Scientist: The target is thioredoxin from Flavobacteriaceae.

Target sequence: MRFFKFGCALLGMLTFFNCKKNQSEAIELITAAEMKEISKIEGIQLVDVRTPGEYKVGHLPNALNIDFLDKNFEANIQQLDKTRPVIVYCQRGGRSAKCASRLIANGFVKIYDLDRGFSKWKSSGLEVEN

Starting binder: DELLKEIEELFKIIQEKAASNPQAEIMYNMELEFFRAYRKNGGDDPEELKEMLKDLKNNLKYVLAANKIKERRRKRRQQ

Folding the sequences together gives this model.
């Protein structure tokens, strides 16, 4: 995955807007079918925010594991490109919904949240890696 | 020369397709600023231009996919 080469430190502080109402458009819940359409595109970042143990048992193809409950979560997300969309999922959707809000607060432009998470994906018979 | 023409045409297409998608418009503007800075400094390296073209093609694919998803949801709400 290619990081966007953008070294503008001044933009972060100059964008003090009342953006709370616009944050809901930055986070989008998607179905498995919609996720499959988006994930085909090179550069889309697919992140499993479950624990490493859950990830090892089975995860979506090409998913990177970044545990949302890890105390180092804020440091671990720095490997992601904030200017490109991120698809997040957890087991059933609870953790990933909270994670999406956290990512927007950290300057990410667009977050897709996989509806009903890994449980729905697996029960639908879709491909799983381990 | 041909790479520059393709890049400029893709920017125009992406701008048109991103007009109704605020997040796609943000991504478009970031890529455009990078390209303009590169050119202002005399950037003309074919390998760099090929990489920019590849990134733009992927950006266009994303914008088209995102728009299609929103359009399908809009039609469902109207039904």
């Amino acid at each position: 995955m290619r990081f966007f080469k953008f070294g503008c430190a001044l933009l972060g502080m100059l964008t003090f807007f009342n953006c709370k109402k616009n944050q809901s458009e930055a986070i989008e819940l998607i179905t498995a079918a919609e996720m499959k359409e988006i994930s085909k595109i090179e550069g889309i970042q697919l992140v499993d925010v479950r624990t490493p143990g859950e990830y090892k048992v089975g995860h979506l193809p090409n998913a990177l594991n970044i545990d949302f409950l890890d105390k180092n979560f804020e440091a671990n997300i720095q490997q992601l490109d904030k200017t490109r969309p991120v698809i997040v999922y957890c087991q059933r959707g609870g953790r990933s919904a909270k994670c999406a809000s956290r990512l927007i607060a950290n300057g990410f432009v667009k977050i897709y949240d996989l509806d009903r998470g890994f449980s729905k994906w697996k029960s639908s018979g879709l491909e799983v890696e381990n | 020369d041909e790479l520059l023409k393709e890049i400029e045409e893709l920017f125009k297409i992406i701008q048109e397709k991103a007009a109704s998608n605020p997040q796609a418009e943000i991504m478009y503007n970031m890529e455009l600023e990078f390209f303009r800075a590169y050119r202002k400094n005399g950037g003309d390296d074919p390998e760099e231009l090929k990489e920019m073209l590849k990134d733009l093609k992927n950006n266009l694919k994303y914008v088209l996919a995102a728009n299609k998803i929103k359009e399908r949801r809009r039609k469902r709400r109207q039904q």

Every structure and every verdict on binding here comes from computation, not experiment.

The first step changes the binder's Glu33 to Phe and Arg72 to Gln. What do the original residues touch?

Colleague: Glu33 has no lasting target contact, while Arg72 forms a salt bridge with target Glu37. The pair is disfavored by the calculation, and no reliable pose emerges. Losing the bridge may matter, but the two mutations can't be separated.

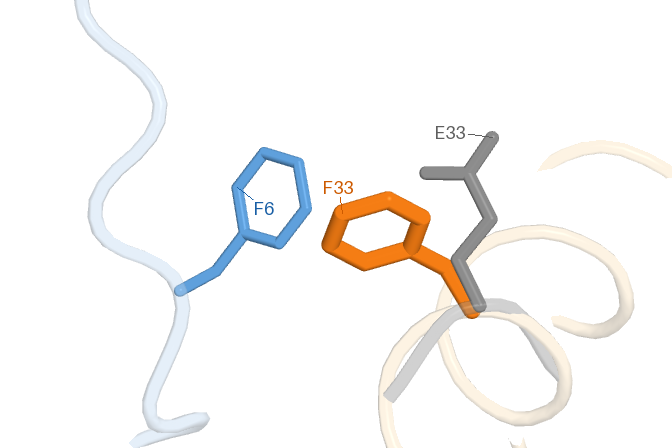
Glu33 to Phe, overlaid on the earlier pose near target Phe6, with the old side chain gray, the new one orange and target residues blue. Each close-up shows one of several predicted models, with close polar atoms joined by dashes; the text counts only contacts that most of the models share.

Scientist: What about Ala65 to Leu, in the binder's third helix?

Colleague: Ala65 only grazes target Ile41. The mutation comes out ahead and becomes the reference. Leucine packs against target Glu37, Ile38 and Ile41, probably filling hydrophobic space that a methyl group leaves empty.

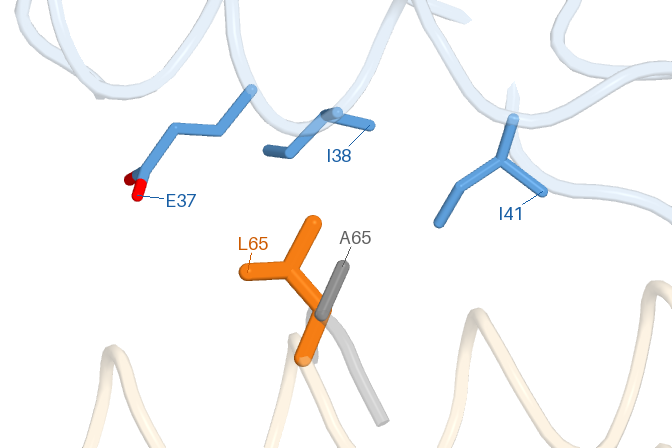
Ala65 to Leu, with target Glu37, Ile38 and Ile41.

Scientist: And Ile13 to Lys, in the first helix?

Colleague: Ile13 makes no steady contact with the target. The prediction is essentially level, so the reference stays. The pose shifts and binder Pro22 meets target Glu25, but the lysine also stays off the interface, which may explain the indifference.

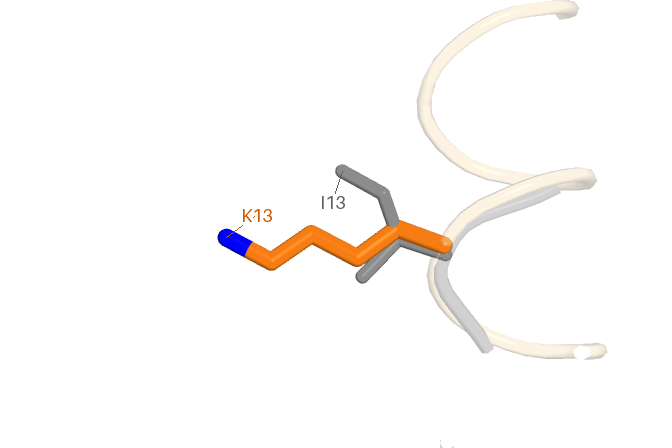
Ile13 to Lys, with no target residue near enough to draw.

Scientist: How does Lys61 to Leu fare?

Colleague: Lys61 rests against target Ile41. The change comes out behind. Leucine hardly reaches Ile41, and binder Tyr62 loses its contact there too. Lysine's long, flexible chain apparently fits better than a branched one.

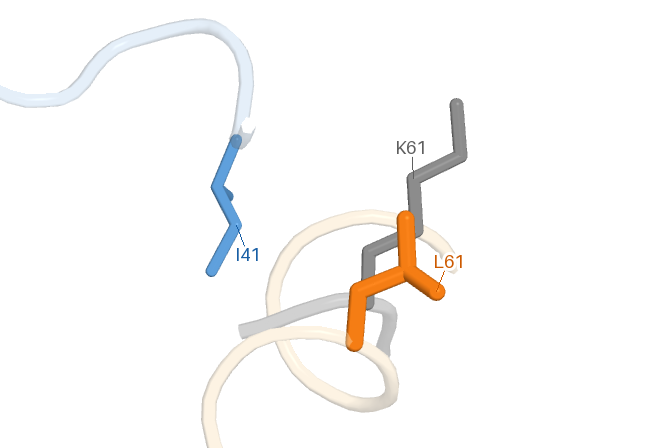
Lys61 to Leu, with target Ile41.

Scientist: What happens with Ala66 to Met?

Colleague: Ala66 just brushes target Tyr112. The calculation favors methionine, which is carried forward. It packs on target Lys110 and Tyr112, plausibly because it can stretch across to that strand. The pose also shifts: binder Glu31, Asn59 and Tyr62 engage target Arg84, while Asp55 loses its salt bridge there and Tyr62 its hydrogen bond to target Tyr112.

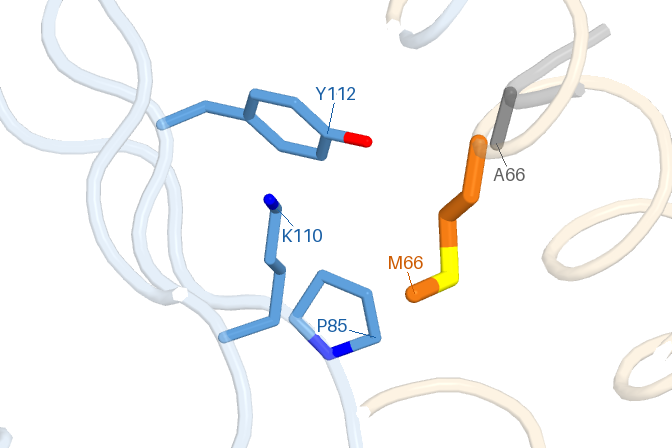
Ala66 to Met, with target Pro85, Lys110 and Tyr112.

Scientist: Suppose we combine Arg39 to Leu with Asn59 to Asp?

Colleague: Arg39 has no steady partner, and Asn59 lies against target Arg84. The combination comes out far behind. Asp59 gains a salt bridge to Arg84, Leu39 stays clear of the target, and binder Met66 loses target Tyr112. These contacts don't readily explain so large a drop.

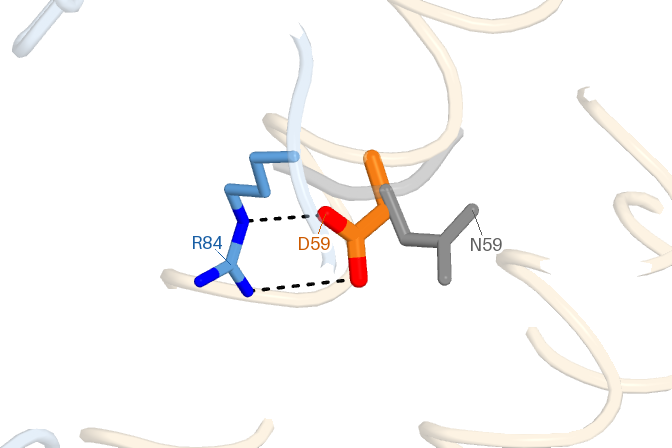
Asn59 to Asp, with target Arg84.

Scientist: And Met66 to Leu?

Colleague: Met66 sits on target Lys110 and Tyr112. Leucine is strongly disfavored, leaving no dependable pose. Since methionine beats both alanine and leucine, the site seems to need slender reach as well as hydrophobicity.

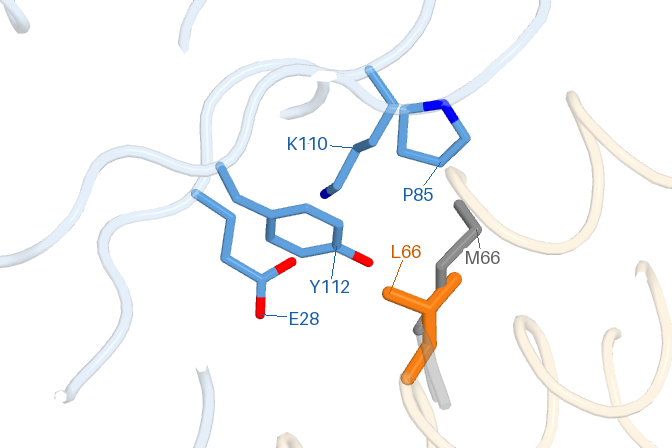
Met66 to Leu, with target Glu28, Pro85, Lys110 and Tyr112.

Scientist: What of Gln23 to His, in the second helix, with Leu65 to Ile?

Colleague: Gln23 touches target Glu25, Ala26, Val109 and Lys110, and Leu65 touches target Glu37 and Ile38. This step falls far behind in the prediction. In a shifted pose, histidine keeps only Val109 and Lys110, and isoleucine trades Ile38 for Ile41. Binder Ile26 and Met27 also leave Val109, so a looser second helix may contribute, though either mutation could be responsible.

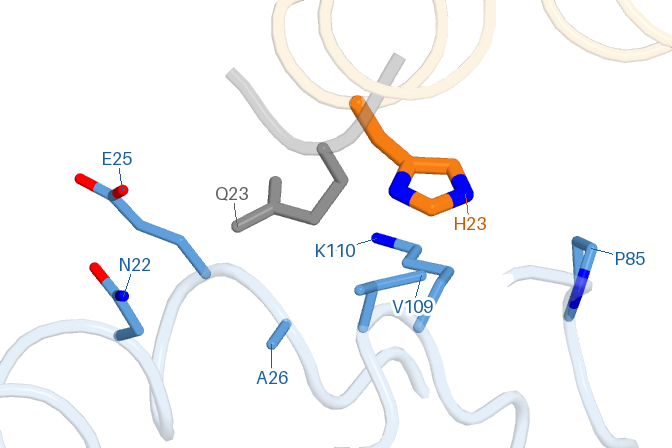
Gln23 to His, with target Glu25, Ala26, Val109, Lys110 and neighbors.

Scientist: Take Glu31 to Phe together with Tyr62 to Trp.

Colleague: Glu31 makes a salt bridge with target Arg84, while Tyr62 packs on target Ile41, Arg84 and Pro85. The calculation heavily disfavors the pair. Phe31 finds target Phe6, and tryptophan spreads over a wider patch including target Ile38, Ile44 and Ile87. But the pose moves, and binder Gln23 loses target Ala26, Val109 and Lys110. Added bulk may cost the fit elsewhere.

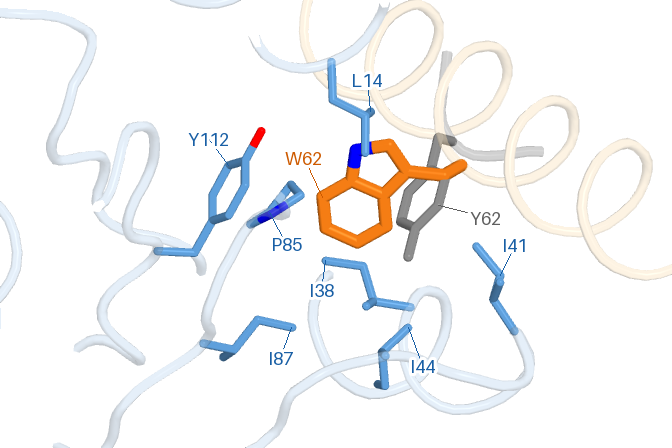
Tyr62 to Trp, with target Ile38, Ile41, Ile44, Pro85, Ile87, Tyr112 and Leu14.

Scientist: How about Asp55 to Glu plus Lys61 to Phe?

Colleague: Asp55 now lies against target Arg2, and Lys61 against target Ile41. The variant comes out far behind, without a trustworthy pose, so there are no contacts to show which mutation hurts.

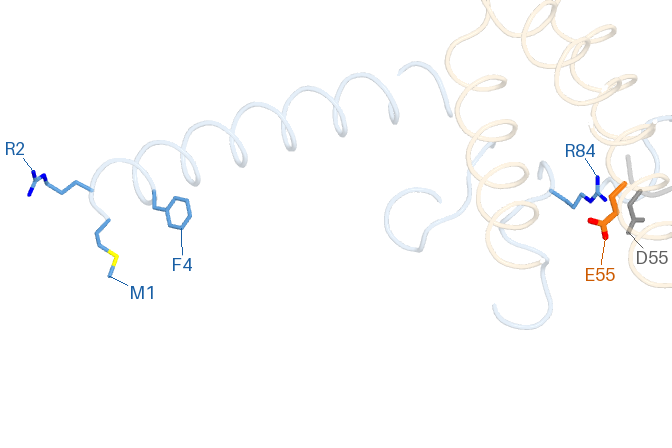
Asp55 to Glu, with target Met1, Arg2, Phe4 and Arg84.

Scientist: And Asp55 to Ile with Ile69 to Leu?

Colleague: Asp55 touches target Arg2, and Ile69 packs on target Ile30, Glu34 and Tyr112. Together they are disfavored. Ile55 keeps Arg2, while Leu69 exchanges Ile30 for Ile38, and binder Glu31 loses its bridge to target Arg84. Either the missing charge or the altered shape could matter.

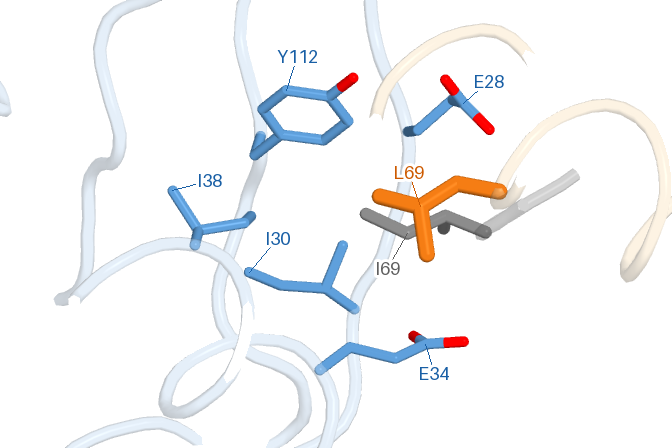
Ile69 to Leu, with target Glu28, Ile30, Glu34, Ile38 and Tyr112.

Scientist: What does Asp55 to Asn do alone?

Colleague: It replaces the acid beside target Arg2, and it comes out behind. Asparagine only skims target Arg84, and binder Gln23, Asn59 and Lys61 each lose a contact. The two side chains are similar in size, which suggests that negative charge helps near these arginines.

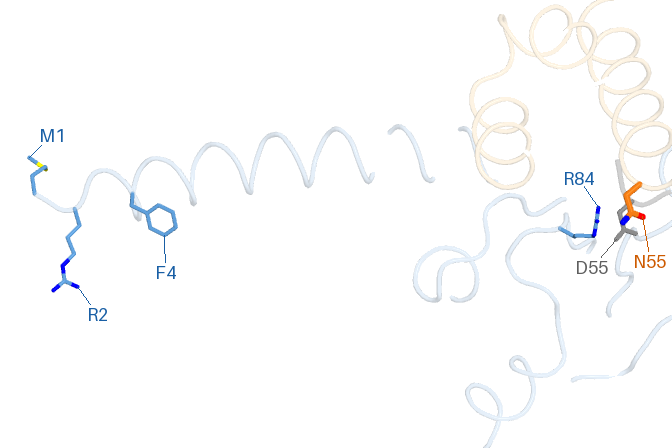
Asp55 to Asn, with target Met1, Arg2, Phe4 and Arg84.

Scientist: And Ile69 to Val?

Colleague: Ile69 spans target Ile30, Glu34 and Tyr112. The prediction puts valine far behind. One carbon smaller, it misses Ile30, as leucine does, and binder Leu65 and Met66 each lose a contact. Isoleucine's particular shape probably supports this cluster.

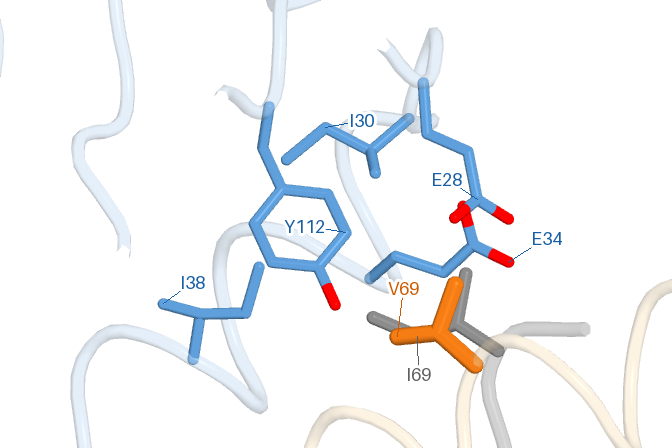
Ile69 to Val, with target Glu28, Ile30, Glu34, Ile38 and Tyr112.

Scientist: Consider Gln23 to Glu alongside Tyr62 to Phe.

Colleague: Gln23 contacts target Glu25, Ala26, Val109 and Lys110, and Tyr62 contacts target Ile41, Arg84 and Pro85. This pair is disfavored. Phenylalanine reaches more hydrophobic residues, but Glu23 drops Ala26 and Val109 and brings a negative charge close to Glu25. Repulsion is a plausible cause, though it isn't isolated.

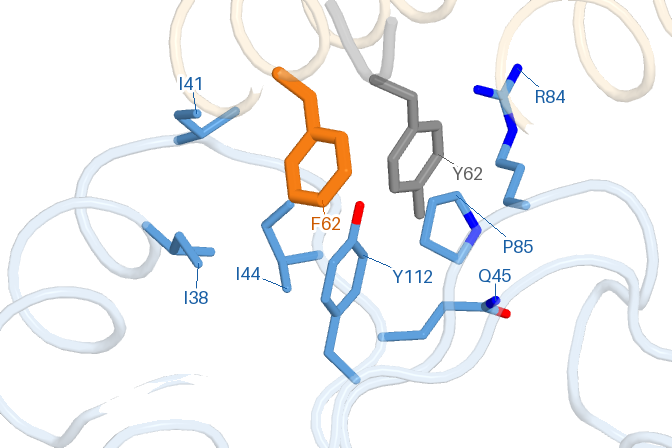
Tyr62 to Phe, with target Ile38, Ile41, Ile44, Pro85, Tyr112 and neighbors.

Scientist: What about Tyr62 to His?

Colleague: The tyrosine lies on target Ile41, Arg84 and Pro85. Histidine comes out about even, so the reference keeps tyrosine. The smaller ring holds Ile41 and Pro85 and hydrogen-bonds to target Tyr112, while binder Met66 and Ile69 lose that residue. Gains and losses seem to cancel.

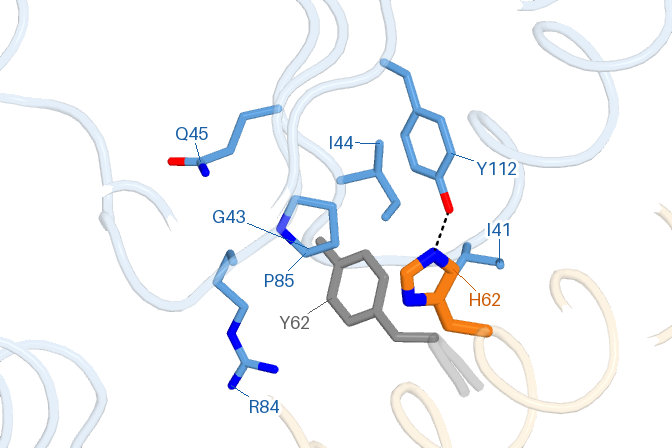
Tyr62 to His, with target Ile41, Arg84, Pro85, Tyr112 and neighbors.

Scientist: And Glu31 to Arg with Phe34 to Ile?

Colleague: Glu31 pairs with target Arg84, and Phe34 has no consistent contact. The calculation favors this step, making it the reference. Arg31 hydrogen-bonds to target Thr83, including its backbone, and Ile34 packs on target Phe4. Together these probably outweigh the lost salt bridge, though neither mutation can claim the credit alone.

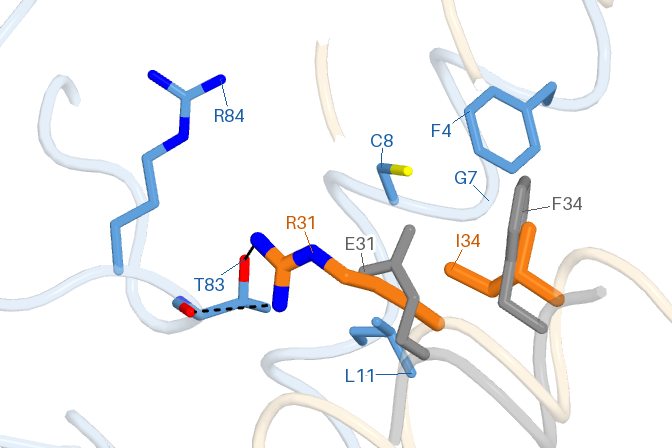
Phe34 to Ile and Glu31 to Arg, with target Phe4, Thr83, Arg84 and neighbors.

Scientist: How does Asp55 to Asn fare on this reference?

Colleague: Here Asp55 only grazes target Arg84. Asparagine again comes out behind. It has no steady contact, the pose shifts, and binder Arg31 loses its bond to the target's Thr83 backbone while Ile34 leaves target Phe4. The charge may help orient the binder even with little direct contact.

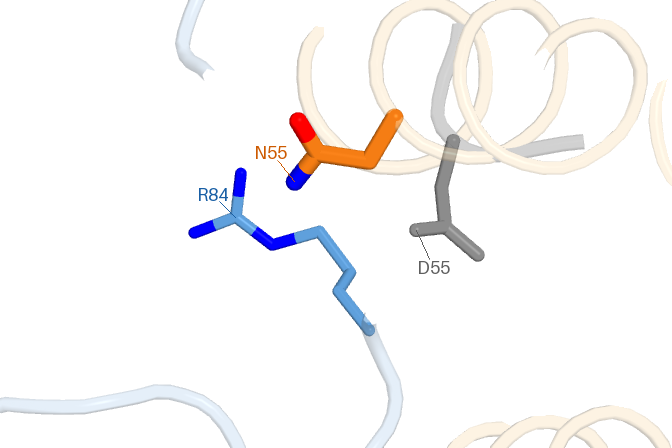
Asp55 to Asn, with target Arg84.

Scientist: Which design is best overall?

Colleague: The one carrying Ala65 to Leu, Ala66 to Met, Glu31 to Arg and Phe34 to Ile. It comes out far ahead of the start, with a confidently predicted interface.

Final binder: DELLKEIEELFKIIQEKAASNPQAEIMYNMRLEIFRAYRKNGGDDPEELKEMLKDLKNNLKYVLLMNKIKERRRKRRQQ

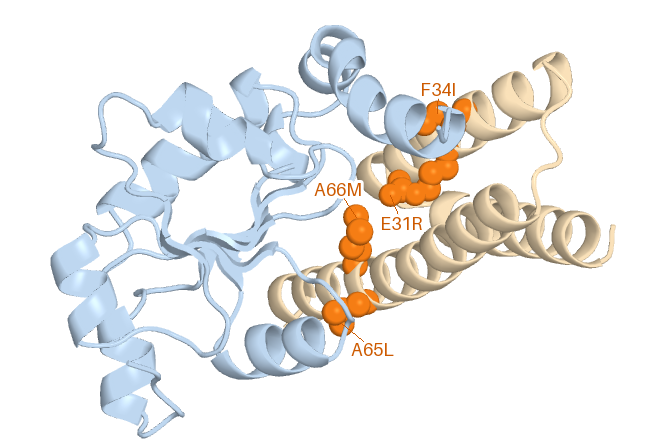
The final complex, with the target pale blue, the binder pale orange and side chains changed from the start as orange spheres.

Scientist: So what does this target want from a binder?

Colleague: The predictions favor well-fitted hydrophobic side chains along the binder's third helix: Leu65 on target Glu37 and Ile38, Met66 on target Lys110 and Tyr112, and Ile69 on target Glu34 and Tyr112. Beside them, they favor long-chained Lys61 on target Ile41 and a polar ring, tyrosine or histidine, at 62. Asp55 is best left charged, and binder Arg72 and Arg73 complement target Glu34 and Glu37.

On the second helix, they favor neutral Gln23 near target Glu25, and Arg31 with Ile34 reaching target Thr83 and Phe4. Binder Ile26, Met27 and Met30 add packing on target Val109, Pro85 and Thr83.

They argue against leucine at 61 or 66, valine at 69 and asparagine at 55. With less certainty, since these come from paired mutations, they also discourage an acid at 23, tryptophan at 62 and removing Arg72.